# A helical minibinder on the aromatic face of a PadR protein

A phenylalanine near the target's C-terminus lay at the heart of this binding site, touched by all three helices of a 67-residue minibinder. The target was a transcription regulator PadR N-terminal domain-containing protein, and further phenylalanines spread the site into a broad hydrophobic surface with a few basic residues.

Target sequence: MRGFLGFLILFLLSGKPMHGQELADEIGKRKGEKPSPGTIYPALKGLKESGFIKEEKEGKIITYDLTPSGKKALSIAKRRFTKTFLGVFP

Starting binder: SLPERLRRAFREAVEFLRELVSSEELKRALRRFQREFRRYFRRFERGDPEALEGMKRAFRRLIREIF

This is the structural model for those sequences.
């Protein structure tokens, strides 16, 4: 499953907007190890450049949220995951 | 073989989904899926023609609960 970090970020943001530290904390709870800034911020940058997330500034705090394109990308990824699993069945 | 592919797919899906679910409600849903899938898998191994569809149905239900 390629791009799991990107998928996890989109999934987490589908629940609510989050700032980078909240995302890192949530990922750490799930993976047992918090991703470094050198791992998470390039992933966020890639999602932003793809148009899947947007930044909202409130003072010094940057909050990330899904764009309509990001919501669609998450839906496509969910469908692909589902199809991959079910495709094992005859 | 189909049994081996089903076991691998099940293991990988559970591993993937375990990292997505955080609430106790969703963790319970994942555990229910695991039990139900394994029950149908045993029926599949005994030649039950309905077992494969039972496994698929269990997975679709879980996906609806998570997403």
């Amino acid at each position: 499953m390629r791009g799991f970090l990107g998928f996890l970020i989109l999934f987490l943001l589908s629940g609510k907007p989050m700032h980078g530290q909240e995302l890192a904390d949530e990922i750490g709870k799930r993976k047992g190890e918090k991703p470094s800034p050198g791992t998470i911020y390039p992933a966020l940058k890639g999602l932003k450049e793809s148009g899947f997330i947007k930044e909202e500034k409130e003072g010094k705090i940057i909050t990330y949220d899904l764009t309509p394109s990001g919501k669609k990308a998450l839906s496509i990824a969910k469908r692909r995951f589902t199809k991959t699993f079910l495709g094992v069945f005859p | 073989s189909l049994p081996e592919r089903l076991r691998r797919a099940f293991r990988e899906a559970v591993e993937f989904l375990r990292e997505l679910v955080s609430s106790e409600e969703l963790k319970r849903a994942l555990r229910r899926f695991q039990r139900e899938f394994r029950r149908y898998f045993r029926r599949f191994e005994r030649g039950d023609p309905e077992a494969l569809e039972g496994m698929k149905r269990a997975f679709r239900r879980l996906i609806r609960e998570i997403f």

All structures and binding effects described here were computed, and none was tested by experiment. Each variant was made from the current lead, the best design up to that point, and its mutations were carried forward only if it became the new lead. Residues belong to the binder unless marked as the target's.

## The main hydrophobic contacts

The first variant combined K56E and F67L. K56, in helix 3, had rested on target L86 and F89, and the terminal F67 on target F7, F11 and K78. With both in place, predicted binding was weaker than for the starting design. E56 kept only target F89, while L67 met target F81 and made a backbone hydrogen bond to target K78. Lost hydrophobic coverage probably mattered, though neither mutation was tested alone.

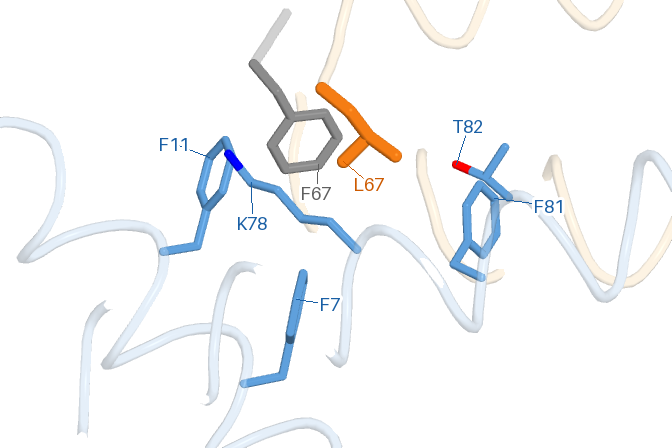
F67L is shown with the old side chain gray, the new one orange, and target F7, F11, K78, F81 and T82 blue. Here and below, any dashes link polar atoms that lie close in one sampled model; the description keeps to bonds found in a majority of the models.

L20A shortened a helix 1 residue that had contacted target F4, F7 and F11 and formed a backbone hydrogen bond to target R30. Modeled binding deteriorated. Alanine reached only target F11, suggesting that this aromatic cluster needed more than a methyl group.

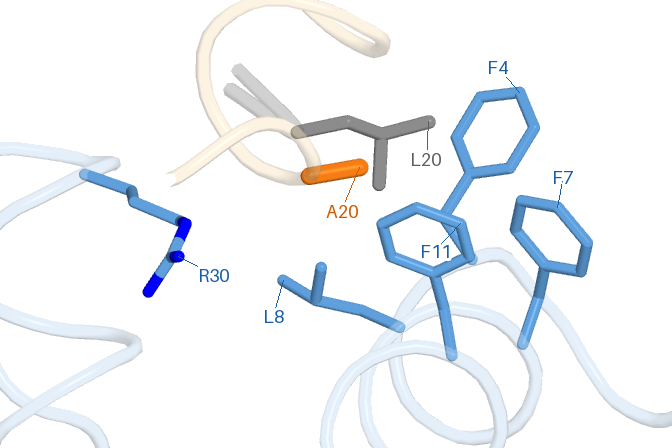
L20A is shown beside target F4, F7, L8, F11 and R30.

E12L changed a helix 1 residue with no steady target contact, while F59K replaced a helix 3 ring lying against target F81, T82, F85 and L86. The pair was predicted to strongly disfavor complex formation. No reliable bound arrangement emerged. Burying a charge in place of the ring was a plausible cause, although E12L could have contributed.

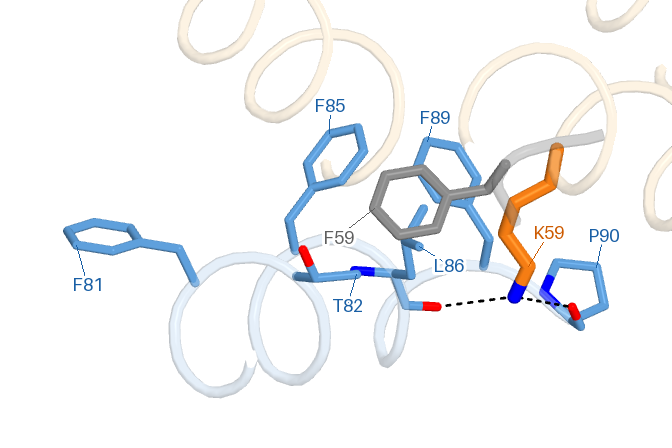
F59K is shown with target F81, T82, F85, L86, F89 and P90.

## Around target F85 and F89

F33W enlarged a helix 2 ring that had only grazed target F85. Swapped into the current lead, it did not appreciably alter predicted binding. Tryptophan settled against target F85, but the added contact brought no evident benefit.

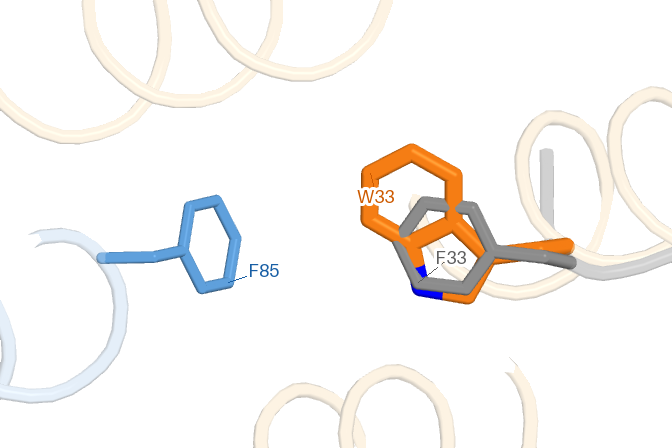
F33W is shown beside target F85.

L52Q put an amide where a helix 3 leucine had touched target F89 and P90. With glutamine there, computed binding was about the same. Both contacts survived, although A9 lost target V88, so this end of the interface seemed to tolerate some polarity.

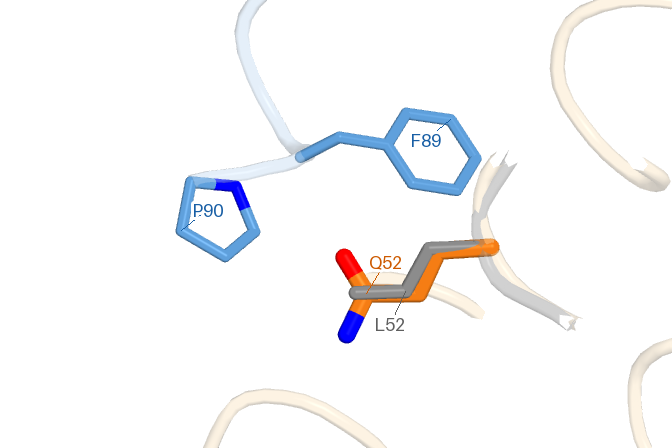
L52Q is shown with target F89 and P90.

F41L altered a helix 2 position with no lasting target contact. Predicted binding improved, and this variant became the current lead. L41 also stayed off the target, but F37, one turn away, now reached target F89. The smaller side chain may have let that neighboring ring reposition.

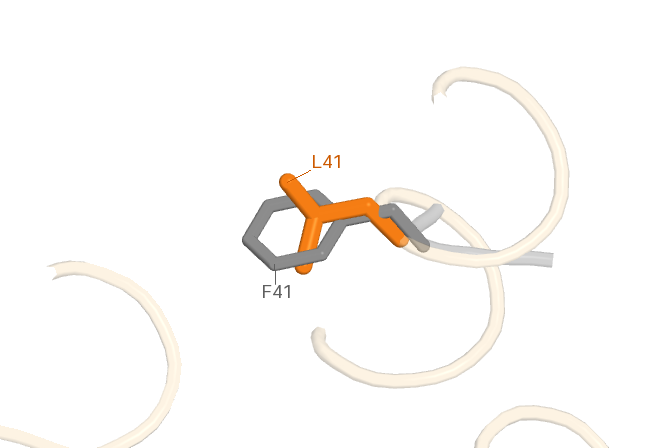
F41L is shown with no target residue near enough to draw.

R60T replaced a helix 3 arginine that had brushed target L86. It was predicted to leave complex formation essentially unaffected. Threonine made the same marginal contact, suggesting that neither length nor charge counted for much here.

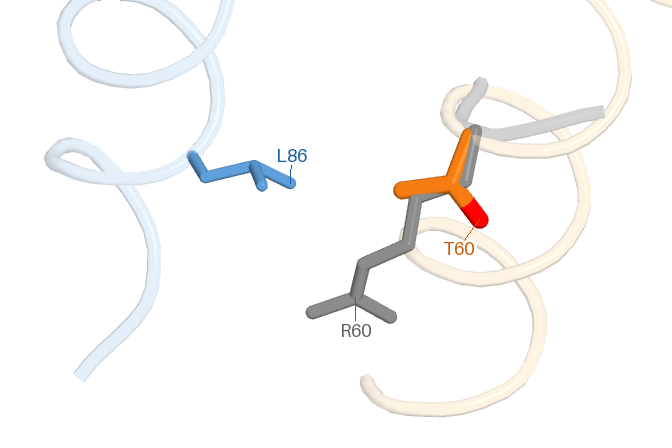
R60T is shown beside target L86.

## Between target F4 and T82

F16W came with F33Y. F16, in helix 1, had touched target F4, F7 and F81, while F33 had skimmed target F85. In the current lead, the pair impaired modeled binding. W16 lost target F7, Y33 remained marginal, and F37 slipped off target F89. Extra bulk at either position may have disturbed the fit.

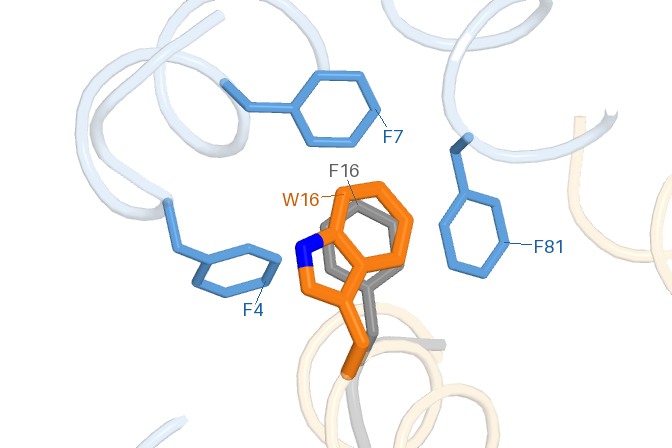
F16W is shown with target F4, F7 and F81.

G54L and I63L both altered helix 3, where G54 had made no steady target contact and I63 had met target K78 and F81. With both leucines in place, predicted binding was stronger, and this became the current lead. L54 stayed off the target, and L63 moved to target T82. F67 traded target F7 and F11 for target F81, and I66 loosened from target F11. Either this repacking or the replacement of a helix-destabilizing glycine could have helped.

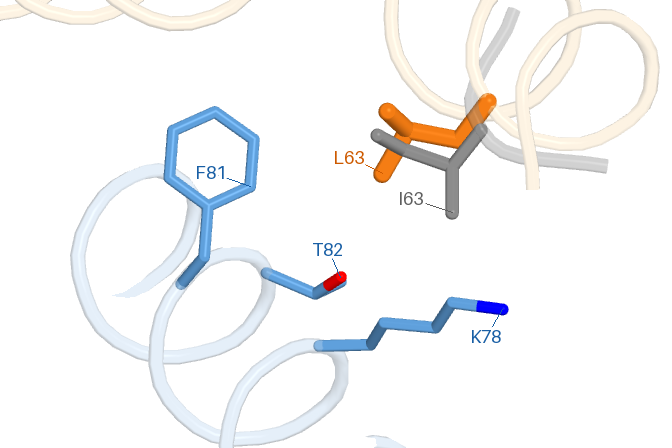
I63L is shown with target K78, F81 and T82.

F33I and I66M replaced residues lightly touching target F85 and F11, respectively. Computed binding deteriorated sharply. Neither new side chain held a contact, A13 lost target F81, F37 lost target F85, and E19 lost its backbone hydrogen bond to target R30. Other contacts formed, including E12 with target F85, suggesting a wider shift in how the helices sat.

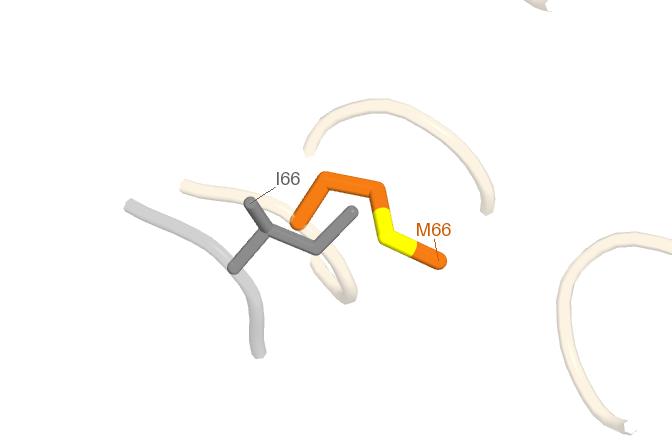
I66M is shown with no target residue in drawing range.

L26A, R38E and P49R changed positions without steady target contacts, while L63I restored isoleucine where leucine had touched target T82. Together they were predicted to disfavor complex formation. I63 met target F81, and F67 returned from that residue to target F7 and F11. This fitted a preference for leucine at 63, but the other three mutations could also have unsettled the fold.

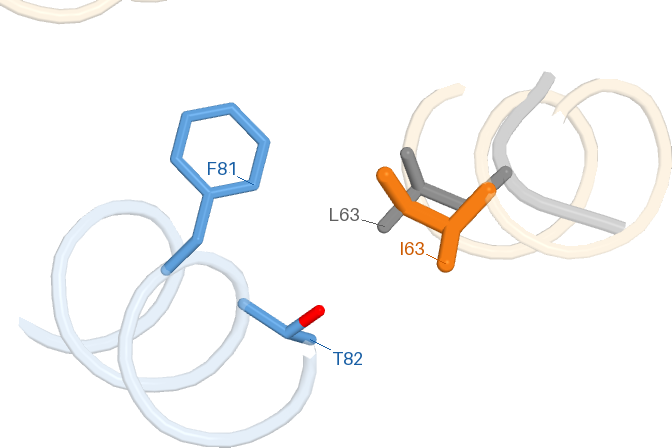
L63I is shown beside target F81 and T82.

F16K put lysine in place of the ring contacting target F4, F7 and F81. The swap boosted predicted binding and was carried into the current lead. K16 retained target F4 and F81. F67 picked up target F7 and a backbone hydrogen bond to target K78, and E19 leaned on target R30, although A13 lost target F81. Lysine's flexible carbon chain may have preserved packing while letting its neighbors settle and its charge reach solvent.

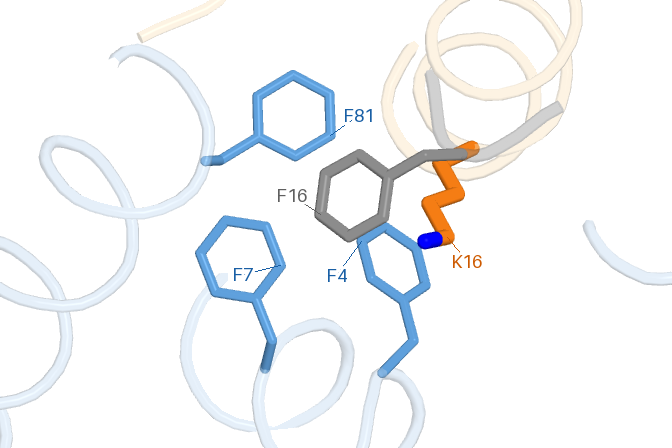
F16K is shown with target F4, F7 and F81.

L62V shortened a helix 3 residue that had no regular target partner. With valine in place, expected binding was about the same. V62 also lacked a partner, and a new contact between L63 and target F81 made no clear difference.

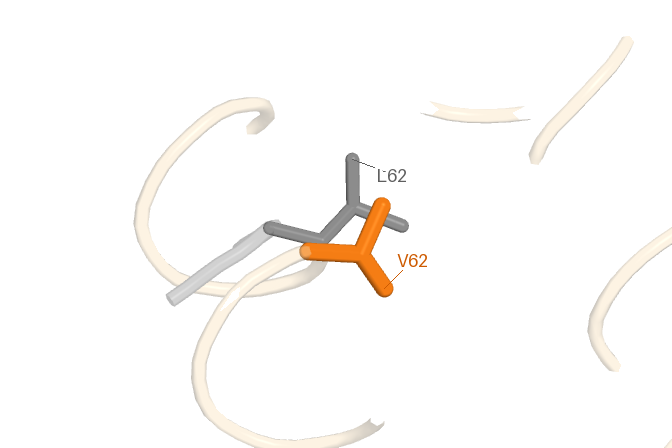
L62V is shown without any target residue close enough to draw.

## Beside target R30 and K31

E19Q, L26E, E50A and I66V came together. E19 had lain against target F4, R30 and K31, with a backbone hydrogen bond to the arginine and a salt bridge to the lysine. L26 and E50 had lacked steady contacts, and I66 had grazed target F11. Modeled binding improved, and all four entered the current lead. Q19 kept its partners, with a hydrogen bond replacing the salt bridge. E26 and A50 stayed off the target, V66 remained marginal, and F67 regained target F11. That aromatic contact may have helped, but no single mutation could be credited.

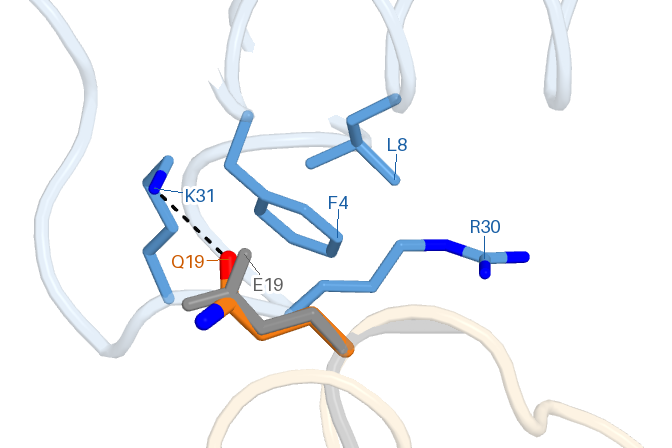
E19Q is shown with target F4, L8, R30 and K31.

V21Y enlarged a residue in the loop after helix 1 that had just reached target R30. It was predicted to greatly disfavor complex formation. Tyrosine found no steady partner. Despite some gains elsewhere, F37 lost target F85 and F89, and K56 lost target L86. Such distant changes suggested that the bulky ring had shifted the helices.

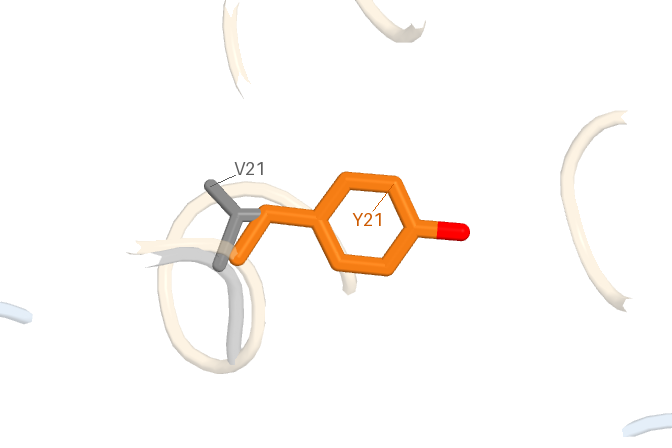
V21Y is shown with no target residue close enough to include.

The next variant combined Q19E, K56E, L63M and F67L. Q19 had hydrogen-bonded to target R30 and K31, K56 had touched target L86 and F89, L63 target T82, and F67 target F7, F11, K78 and F81. Introduced together, they severely impaired predicted binding. E19 restored the salt bridge and M63 added target F81, but E56 lost target L86, L67 lost target F7 and F11, and F37 lost both partners. These losses echoed the first variant, casting further suspicion on the shared K56E and F67L pair.

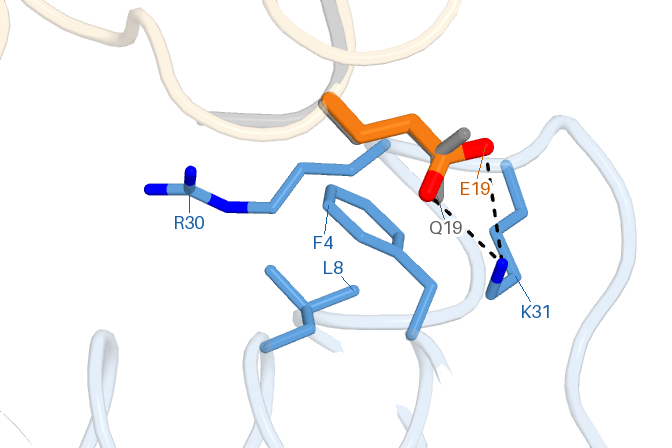
Q19E is shown beside target F4, L8, R30 and K31.

## Across the three helices

L6G, L52F, M55G and L63R were tried together. L6 had contacted target V88 and F89, L52 target F89 and P90, M55 target F89, and L63 target T82. With all four in place, computed binding was far weaker. F52 kept its partners and R63 hydrogen-bonded to target T82, but G6 scarcely reached the target and G55 lost contact. The glycines probably cost both packing and helix stability, though the other changes could have shared the blame.

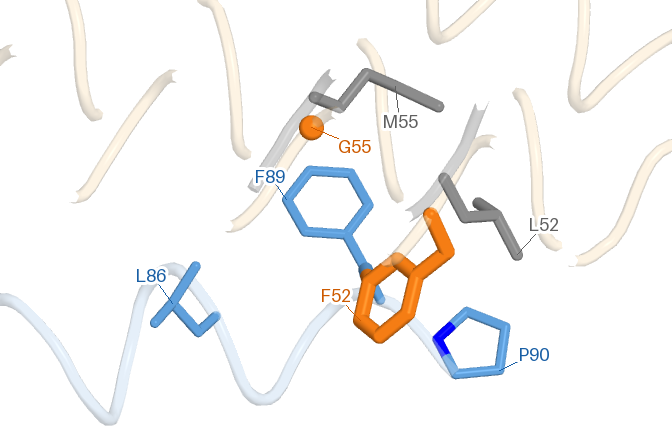
L52F and M55G are shown with target L86, F89 and P90.

Another variant carried L2M, S22G, F37S and L52I. L2 had touched target P90, S22 had brushed target R30, F37 had covered target F85 and F89, and L52 target F89 and P90. Predicted binding declined. I52 kept its partners, M2 and G22 made only glancing contacts, and S37 held none. Removing the F37 ring was a likely contributor, even though F33 moved onto target F85.

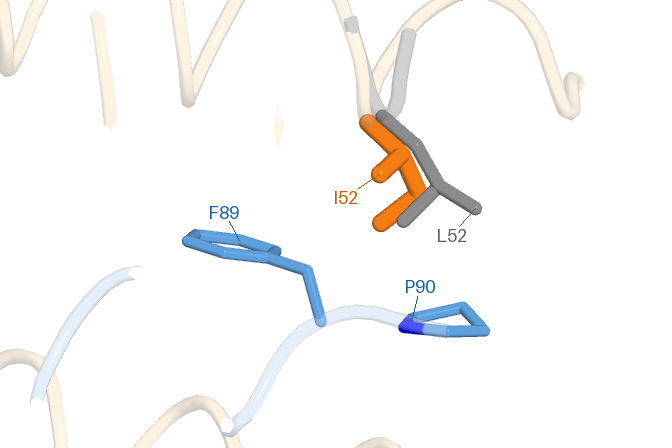
L52I is shown beside target F89 and P90.

K16F, Q19E and A50E restored starting residues alongside L63V. K16 had touched target F4 and F81, Q19 target F4, R30 and K31, and L63 target T82, while A50 had no steady partner. The set was expected to disfavor complex formation. F16 regained target F7 and E19 its salt bridge, but E19 left target R30, F67 left target F11, and V63 hardly reached target T82. Those losses may have outweighed the gains.

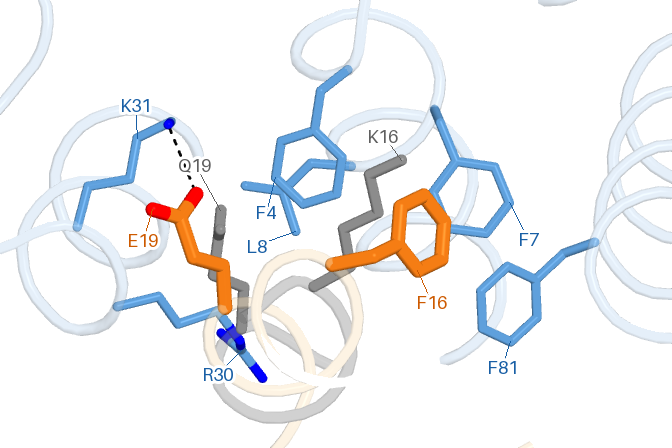
Q19E and K16F are shown with target F4, F7, L8, R30, K31 and F81.

## The interface as a whole

The best design carried F16K, E19Q, L26E, F41L, E50A, G54L, I63L and I66V. Its predicted binding was far better than that of the starting design, and its interface was modeled with confidence.

Final binder: SLPERLRRAFREAVEKLRQLVSSEEEKRALRRFQREFRRYLRRFERGDPAALELMKRAFRRLLREVF

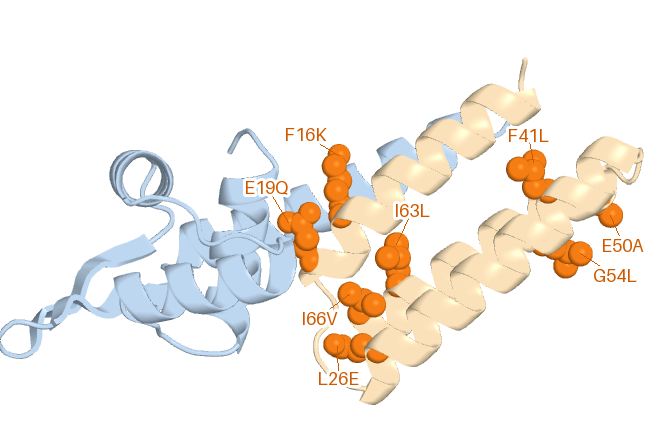
The final complex is shown with the target pale blue, the binder pale orange, and side chains that differ from the start as orange spheres.

The predictions favored broad hydrophobic coverage of the target's phenylalanines. Aromatic F59 and F37 covered the region around target F85, L20 and F67 served the cluster around target F7 and F11, and L6, L52, M55 and K56 surrounded target F89. Leucine at 20 had direct support from a single mutation, whereas the case for the aromatic residues rested on contacts and combined changes.

Polar side chains suited selected positions. Lysine was preferred to phenylalanine at 16, and glutamine was tolerated at 52. Glutamine at 19 and leucine at 63 belonged to favored combinations, and a salt bridge to target K31 was not required. Away from direct contact, leucine was preferred to phenylalanine at 41.

The predictions argued against alanine at 20 and tyrosine at 21. With less certainty, they also argued against a charge at 59, glycines at 6 and 55, serine at 37, and the pairs K56E with F67L, F16W with F33Y, and F33I with I66M. Every variant in which F37 gave up a target contact was predicted to bind more weakly, so the favored designs kept that ring seated along with the rest of the hydrophobic face.